Q: A phenylalanine sits on a helix in the target site, with a cysteine and a glycine just before it. The protein is fungal mitochondrial monothiol glutaredoxin-5, and its partner is a 64-residue minibinder.

Target: MFARAGLRTLLAQRRSLSDEARKLIDDAVNKNTLVVFMKGSPEAPQCGFSRAVCQILEVQGVPREKIMSFNCLEDPELREGIKEYSDWPTIPQVYVKGEFVGGCDIMISMHQSGELEKLLVAEGLAEELPPLAEEK

Starting binder: QSELARKEERVKNAAKKLIKEIEKLGEEEAILIYIMLLVAAQAESIDEVYDMLEDILEIVKARQ

A model of the two together, with the target as the first chain:
């Protein structure tokens, strides 16, 4: 979480807010295998697109403890900083192994194509789903 | 009542803009955006619907 600066913010208009935010974002996405910047949390999403991403991850079998999430509604500097960091204009945003995967549109597309399952299994975030035709 | 009417007008205007932008997309991209609209249709409030439509507009502009 980005801290609000006190006197330095008032005096240093030239302080790059994005430089500090960039460093923190860069650290977060490189230290955690799966990072989701969202509105709300996986337990309580506060936007339909954030909810959709969390639902996709749940259907793919990703345990919630493997999701490092940041609630952008609590931190306006993070909310704007992540958009600059990724050069993508919307929340949510998903990162795997430090790489920006995409937002809600990409997550839906990769979910439907099976590419998301391949990525998550390859990175140890989920187990391969059983084939639908294994019914007895 | 005029507040609800203003909120409804914002949604209508955003939807009109989005329809025009979708016409500029290829078929595969437009289908994806329509799926996102189905997600937006599940929103619990008119304020949320507006926010989601604005996000879709940003996504469509970024894909162009």
């Amino acid at each position: 979480m980005f801290a609000r600066a006190g006197l330095r913010t008032l005096l240093a208009q030239r302080r790059s807010l994005s430089d500090e935010a960039r460093k923190l974002i860069d650290d977060a996405v490189n230290k955690n295998t799966l990072v989701v910047f969202m509105k709300g949390s996986p337990e309580a999403p506060q936007c339909g697109f954030s909810r959709a991403v969390c639902q996709i991850l749940e259907v793919q079998g990703v345990p919630r403890e493997k999701i490092m999430s940041f609630n952008c509604l609590e931190d306006p500097e993070l909310r704007e900083g992540i958009k600059e960091y990724s050069d993508w204009p919307t929340i949510p945003q998903v990162y795997v192994k430090g790489e920006f995967v995409g937002g809600c549109d990409i997550m839906i597309s990769m979910h439907q194509s099976g590419e998301l399952e391949k990525l998550l299994v390859a990175e140890g975030l989920a187990e391969e789903l059983p084939p639908l035709a294994e019914e007895k | 009542q005029s507040e609800l009417a203003r909120k409804e007008e914002r949604v209508k205007n955003a939807a009109k803009k989005l329809i025009k932008e979708i016409e500029k997309l290829g078929e595969e991209e437009a289908i994806l955006i329509y799926i996102m609209l189905l997600v937006a249709a599940q929103a619990e409030s008119i304020d949320e619907v507006y926010d989601m439509l604005e996000d879709i507009l940003e996504i469509v502009k970024a894909r162009q």

How do they meet?

A: Every structure and binding verdict here comes from computation, not experiment. The binder's second helix lays L32, I35, M36 and V39 across target F49, C104, D105 and I108. Its third helix also covers that phenylalanine, F49, and reaches the target's W88, P89 and T90 loop.

Q: What do binder mutations L32H and M52V do in trial 1?

A: Predicted affinity is far lower. L32 originally touches target D105 and I108, and M52 covers target G48 and F49, but the variant has no reliable placement. A more polar histidine and a shorter valine may weaken both patches.

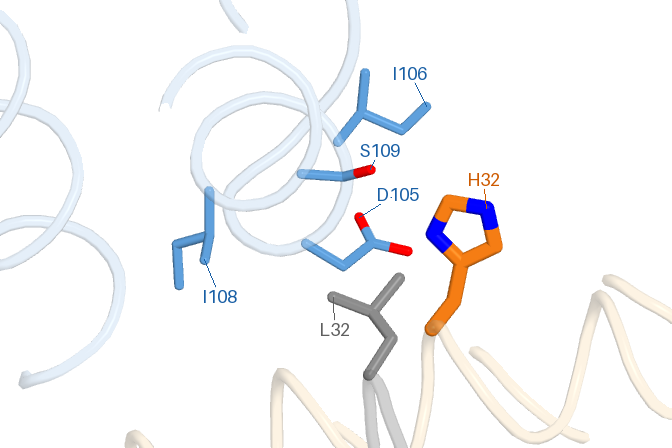
L32H near target D105 and I108, with the old side chain gray, the new one orange and target residues blue. Throughout, dashed lines are the polar contacts of just the one model drawn; some don't hold up in repeat predictions, and the text doesn't count them.

Q: Trial 2 combines L32F, M36F and D55G. What follows?

A: A large predicted loss, with no dependable bound structure. Glycine cannot keep D55's salt bridge to target K39 and tends to destabilize helices. A rigid ring may also fit badly where M36 meets target F49, C104 and D105.

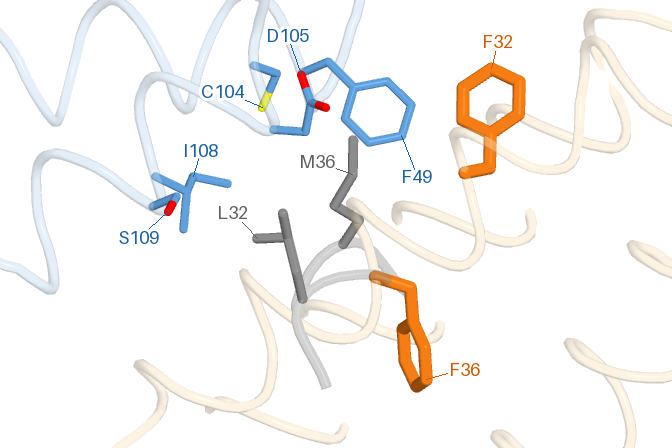
M36F and L32F beside target F49, C104, D105 and I108.

Q: And M36I with D55I in trial 3?

A: This is a much poorer predicted binder, and its position is uncertain. Isoleucine offers target K39 no charge partner, and it may lack M36's reach toward target C104.

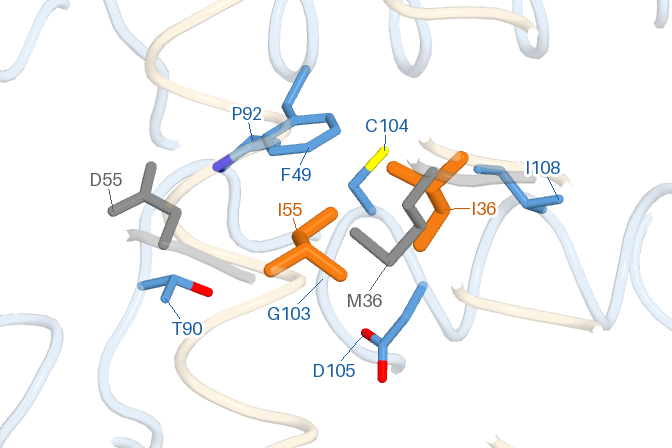
D55I and M36I, overlaid on the earlier pose, near target F49, T90 and C104.

Q: How does trial 4 fare with L32F, D55W and E58F?

A: Predicted affinity falls sharply, and no trustworthy arrangement emerges. Large rings replace the acids beside target K39 and P89, so lost charge pairing and crowding are both plausible causes.

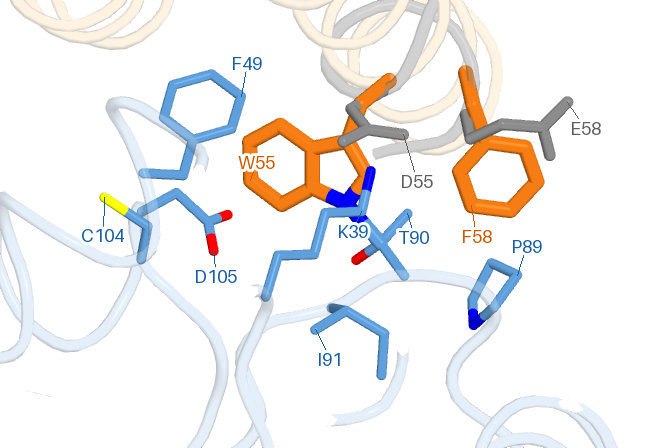
D55W and E58F with target K39, F49, P89 and T90.

Q: What about I56L and I59V in trial 5?

A: Predicted affinity is about the same, so neither is kept. L56 still meets target F49, and V59 retains target W88, T90 and D105, suggesting that similar aliphatic residues fit. Binder D51 gains a salt bridge to target K39 and binder M52 reaches target C47, without evident benefit.

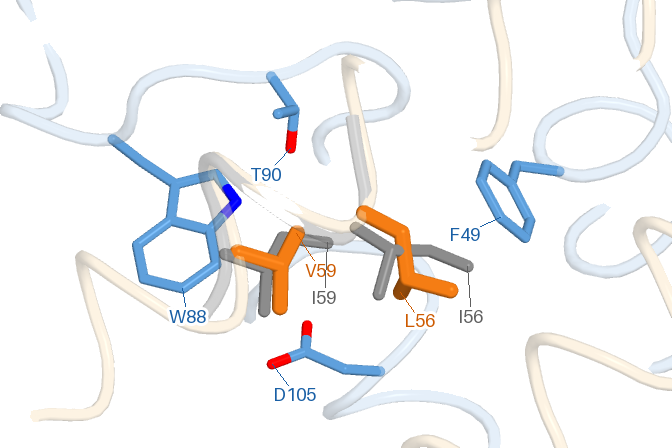
I59V and I56L against target F49, W88, T90 and D105.

Q: Trial 6 brings L32Y and A62S. What happens?

A: The predicted loss is large. Y32 keeps target D105 but loses I108, while S62 only grazes target P89, where alanine rests against both W88 and P89. Thinner nonpolar contact on both helices may be responsible.

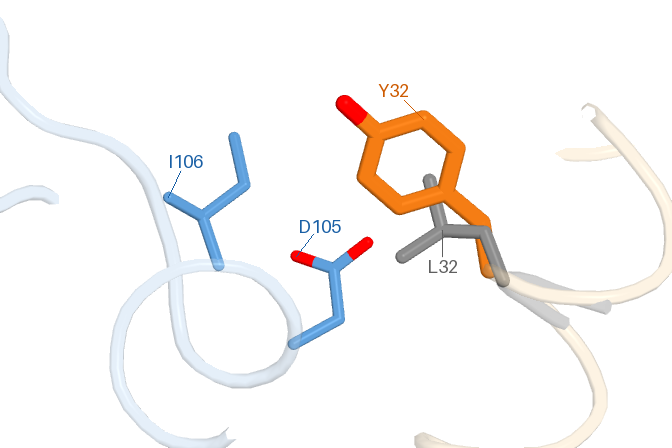
L32Y near target D105 and I106, with the old binder overlaid on the new pose.

Q: What comes of V39T and I56Y in trial 7?

A: Much lower predicted affinity, with the docking unresolved. Both original residues touch target F49, and adding hydroxyl groups and a bulky ring probably disturbs its hydrophobic surroundings.

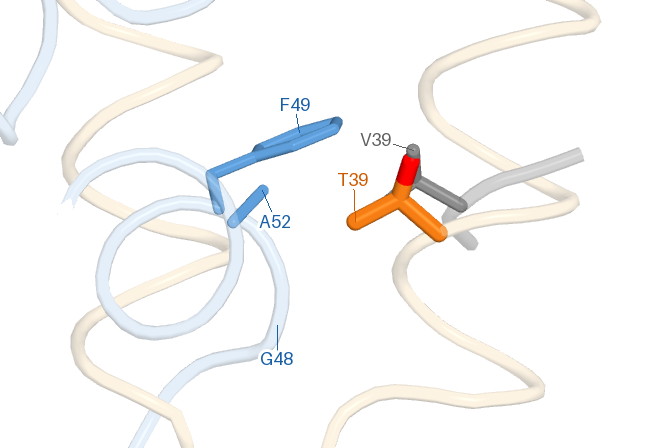
V39T, superimposed on the earlier pose, beside target G48, F49 and A52.

Q: And trial 8, with L32F, I35P and M52F?

A: It is a poorer predicted binder. F52 keeps target G48 and F49, and P35 touches target I108 and Q112, but F32 loses target I108 and only brushes D105. Binder M36, E48 and D55 lose their links to target C104, G48 and K39, respectively. Proline may distort the second helix, though its effect is not isolated.

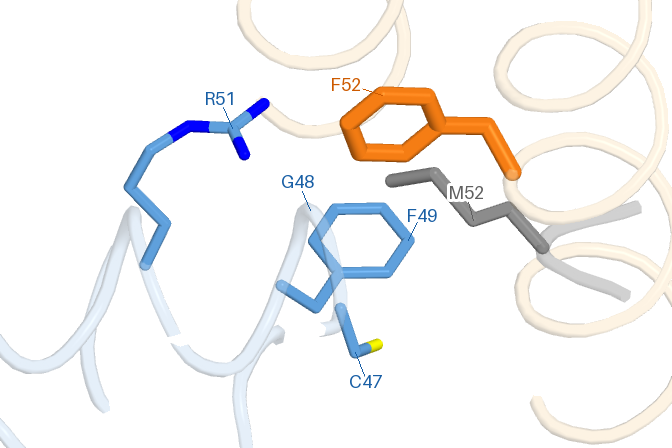
M52F beside target C47, G48, F49 and R51.

Q: Trial 9 makes L32Q, E48T and R63N. How does it compare?

A: Predicted affinity is far lower, and the complex is poorly defined. The shorter replacements probably give up E48's hydrogen bond to the target G48 backbone and R63's salt bridge to target D105.

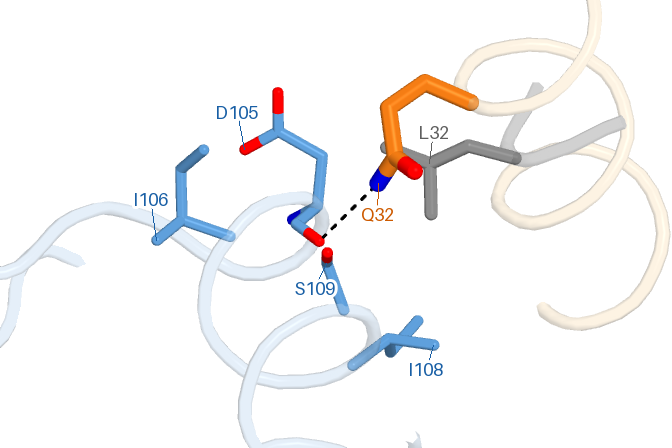
L32Q near target D105, I108 and S109.

Q: What do M36W, E48D and E58Q give in trial 10?

A: A large predicted loss, again without a credible placement. Tryptophan may be too bulky for M36's place among target F49, C104 and D105, while aspartate may fall short of target G48.

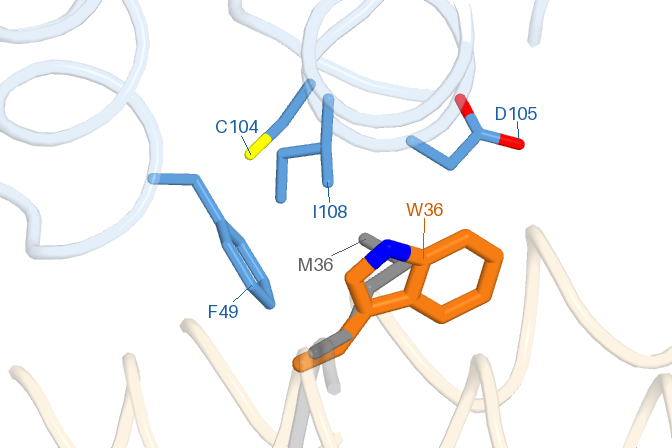
M36W among target F49, C104, D105 and I108.

Q: Trial 11 pairs E48D with M52Y. What is the result?

A: A far poorer predicted binder. D48 loses the hydrogen bond to target G48 and finds no lasting partner. Y52 bonds to that backbone instead and touches target C47 and F49, which apparently cannot replace the original glutamate and methionine pair.

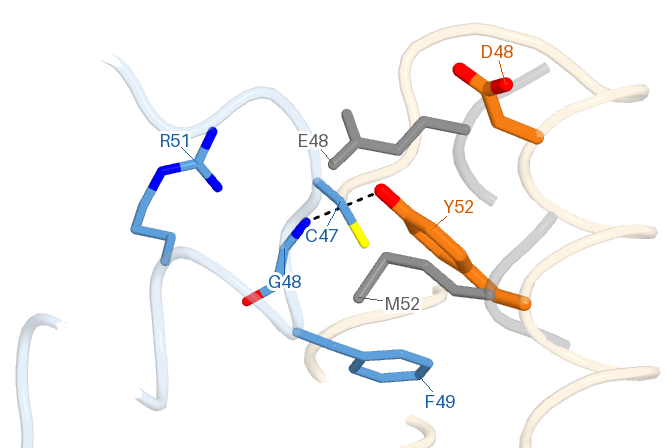
M52Y and E48D with target C47, G48, F49 and R51.

Q: What about I35N and R63Y in trial 12?

A: Predicted affinity is higher, and this becomes the running best. N35 keeps target I108 and adds a hydrogen bond to Q112. Y63 trades the salt bridge with target D105 for a hydrogen bond and lies against target W88. Binder V39 gains target A52, while binder A62 loses target W88. Both new residues combine packing with a polar bond, so either could explain the gain.

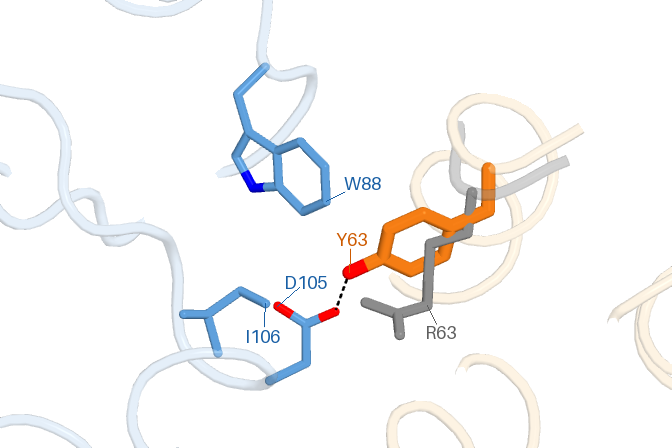
R63Y beside target W88, D105 and I106.

Q: On that background, what do V39I and I59V do in trial 13?

A: Predicted affinity is essentially unchanged, and the running best stands. I39 keeps target F49 and exchanges A52 for G48 and I108, while V59 preserves target W88 and T90. Both positions seem to tolerate a difference of one carbon.

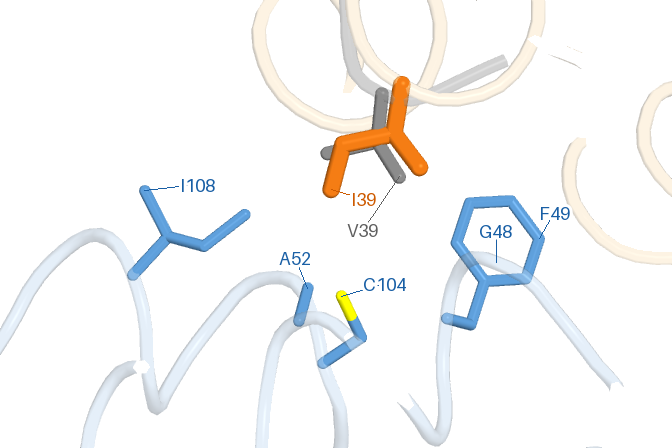
V39I among target G48, F49, A52 and I108.

Q: And L32T, M52L and I56M in trial 14?

A: They bring a predicted loss. T32 still touches target D105 and M56 still touches target F49, but L52 holds only target F49, losing G48. Binder A62 regains target W88. Methionine's reach at position 52 may matter, although these small contact changes leave the cause unclear.

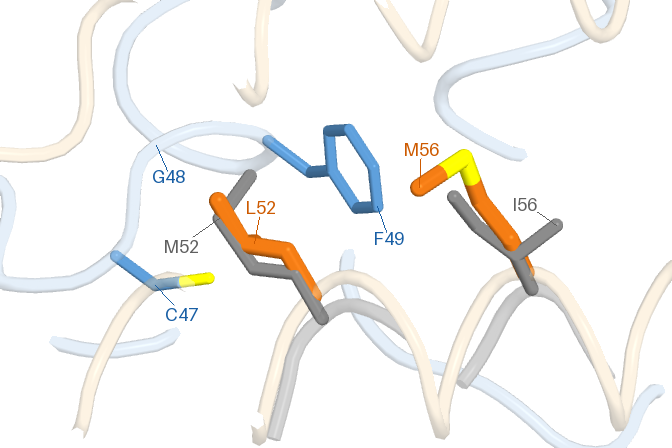
M52L and I56M near target C47, G48 and F49.

Q: Trial 15 has I56Y and E58N. How does it do?

A: Predicted affinity is much lower. The contacts do not explain it: Y56 keeps target F49, N58 keeps target P89, and binder A62 picks up target W88. Tyrosine's bulk or asparagine's weak helix preference might contribute.

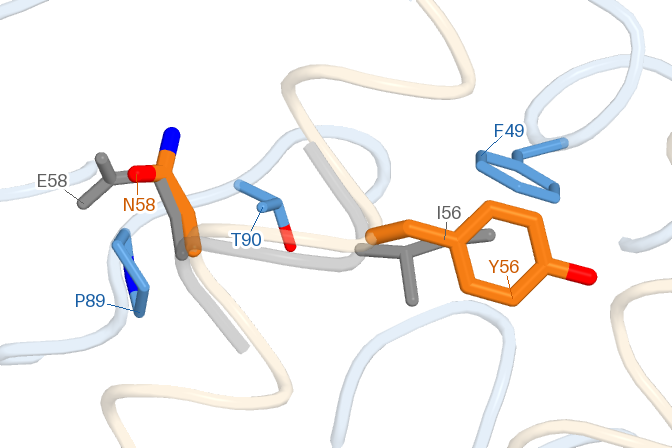
E58N and I56Y with target F49, P89 and T90.

Q: What follows from V39P, E58R and I59K in trial 16?

A: A large predicted loss, leaving the binding mode in doubt. Proline may disrupt the helix where V39 meets target F49 and A52, and lysine puts a charge where I59 nestles against target W88 and T90.

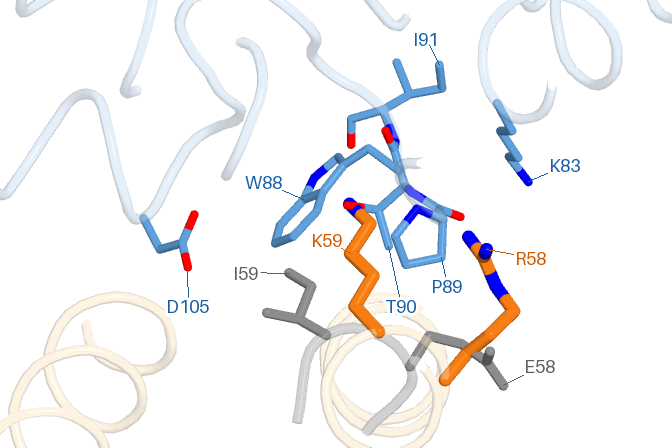
I59K and E58R, placed on the earlier pose, near target W88, P89 and T90.

Q: How about M52I and I59E in trial 17?

A: The variant is a much poorer predicted binder. E59 keeps target W88 and hydrogen-bonds to T90, but sits near target D105, probably causing repulsion. I52 loses target G48, and binder V39 shifts from target A52 to G48. The hydrogen bonds from binder N35 and E48 to target Q112 and G48 also disappear.

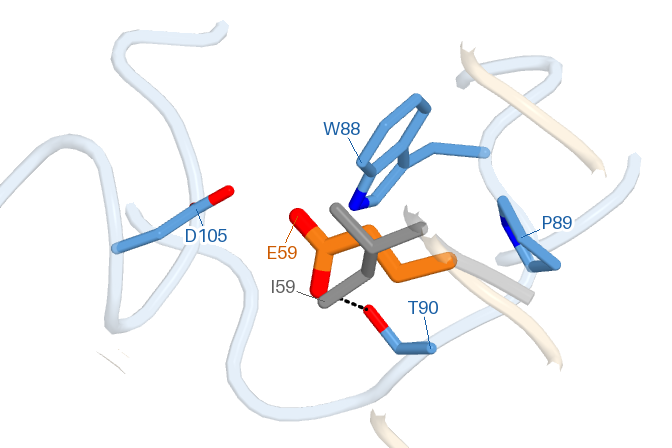
I59E beside target W88, T90 and D105.

Q: Trial 18 introduces I31Y, I56L and L57I. What happens?

A: There is a predicted gain, and all three are kept. Y31 just reaches target Q112, where isoleucine has no stable contact. L56 stays on target F49, and position 57 has no lasting target contact either way. Binder E44 gains packing and a salt bridge with target R51, binder E48 gains target C47, and binder L32 leaves target D105. A subtle repositioning of the helices may be the cause, but no single mutation can take the credit.

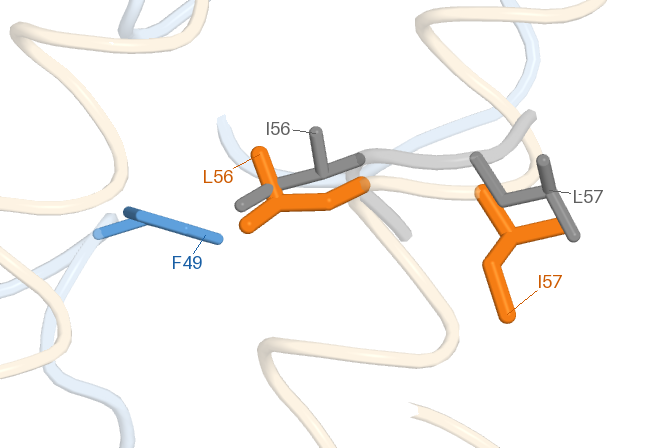
I56L and L57I with target F49.

Q: Which design is best overall?

A: The one from trial 18, carrying I31Y, I35N, I56L, L57I and R63Y. Its predicted affinity is far higher than the starting binder's, and its interface is modelled with confidence.

Final binder: QSELARKEERVKNAAKKLIKEIEKLGEEEAYLIYNMLLVAAQAESIDEVYDMLEDLIEIVKAYQ

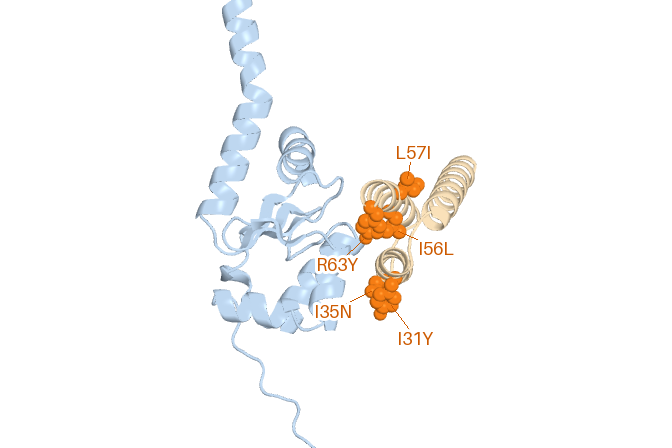
The whole final complex, with the target pale blue, the binder pale orange and side chains that differ from the start as orange spheres.

Q: What does this target want from a binder?

A: The predictions favor an aliphatic cradle for target F49, built from binder M36, V39, M52 and L56. Isoleucine also fits at 39 and 56, whereas every variant replacing either methionine has lower predicted affinity. Against the target's W88 to T90 loop, they favor isoleucine or valine at binder position 59, flanked by E58 and A62.

Around that center, they favor matched polar groups. Binder D51 and D55 pair with target K39, and binder E44 and E48 with target R51, with E48 also long enough to reach the target G48 backbone. An amide at binder position 35 suits target Q112, and tyrosine at 63 serves both target W88 and D105.

They disfavor aromatic rings at binder positions 36, 52 and 56, charge at 59, proline in the second helix, and removing the acid at 55 or shortening it at 48. Replacing binder L32 also always accompanies a predicted loss. Since the mutations all come in combinations, each of these preferences remains an inference.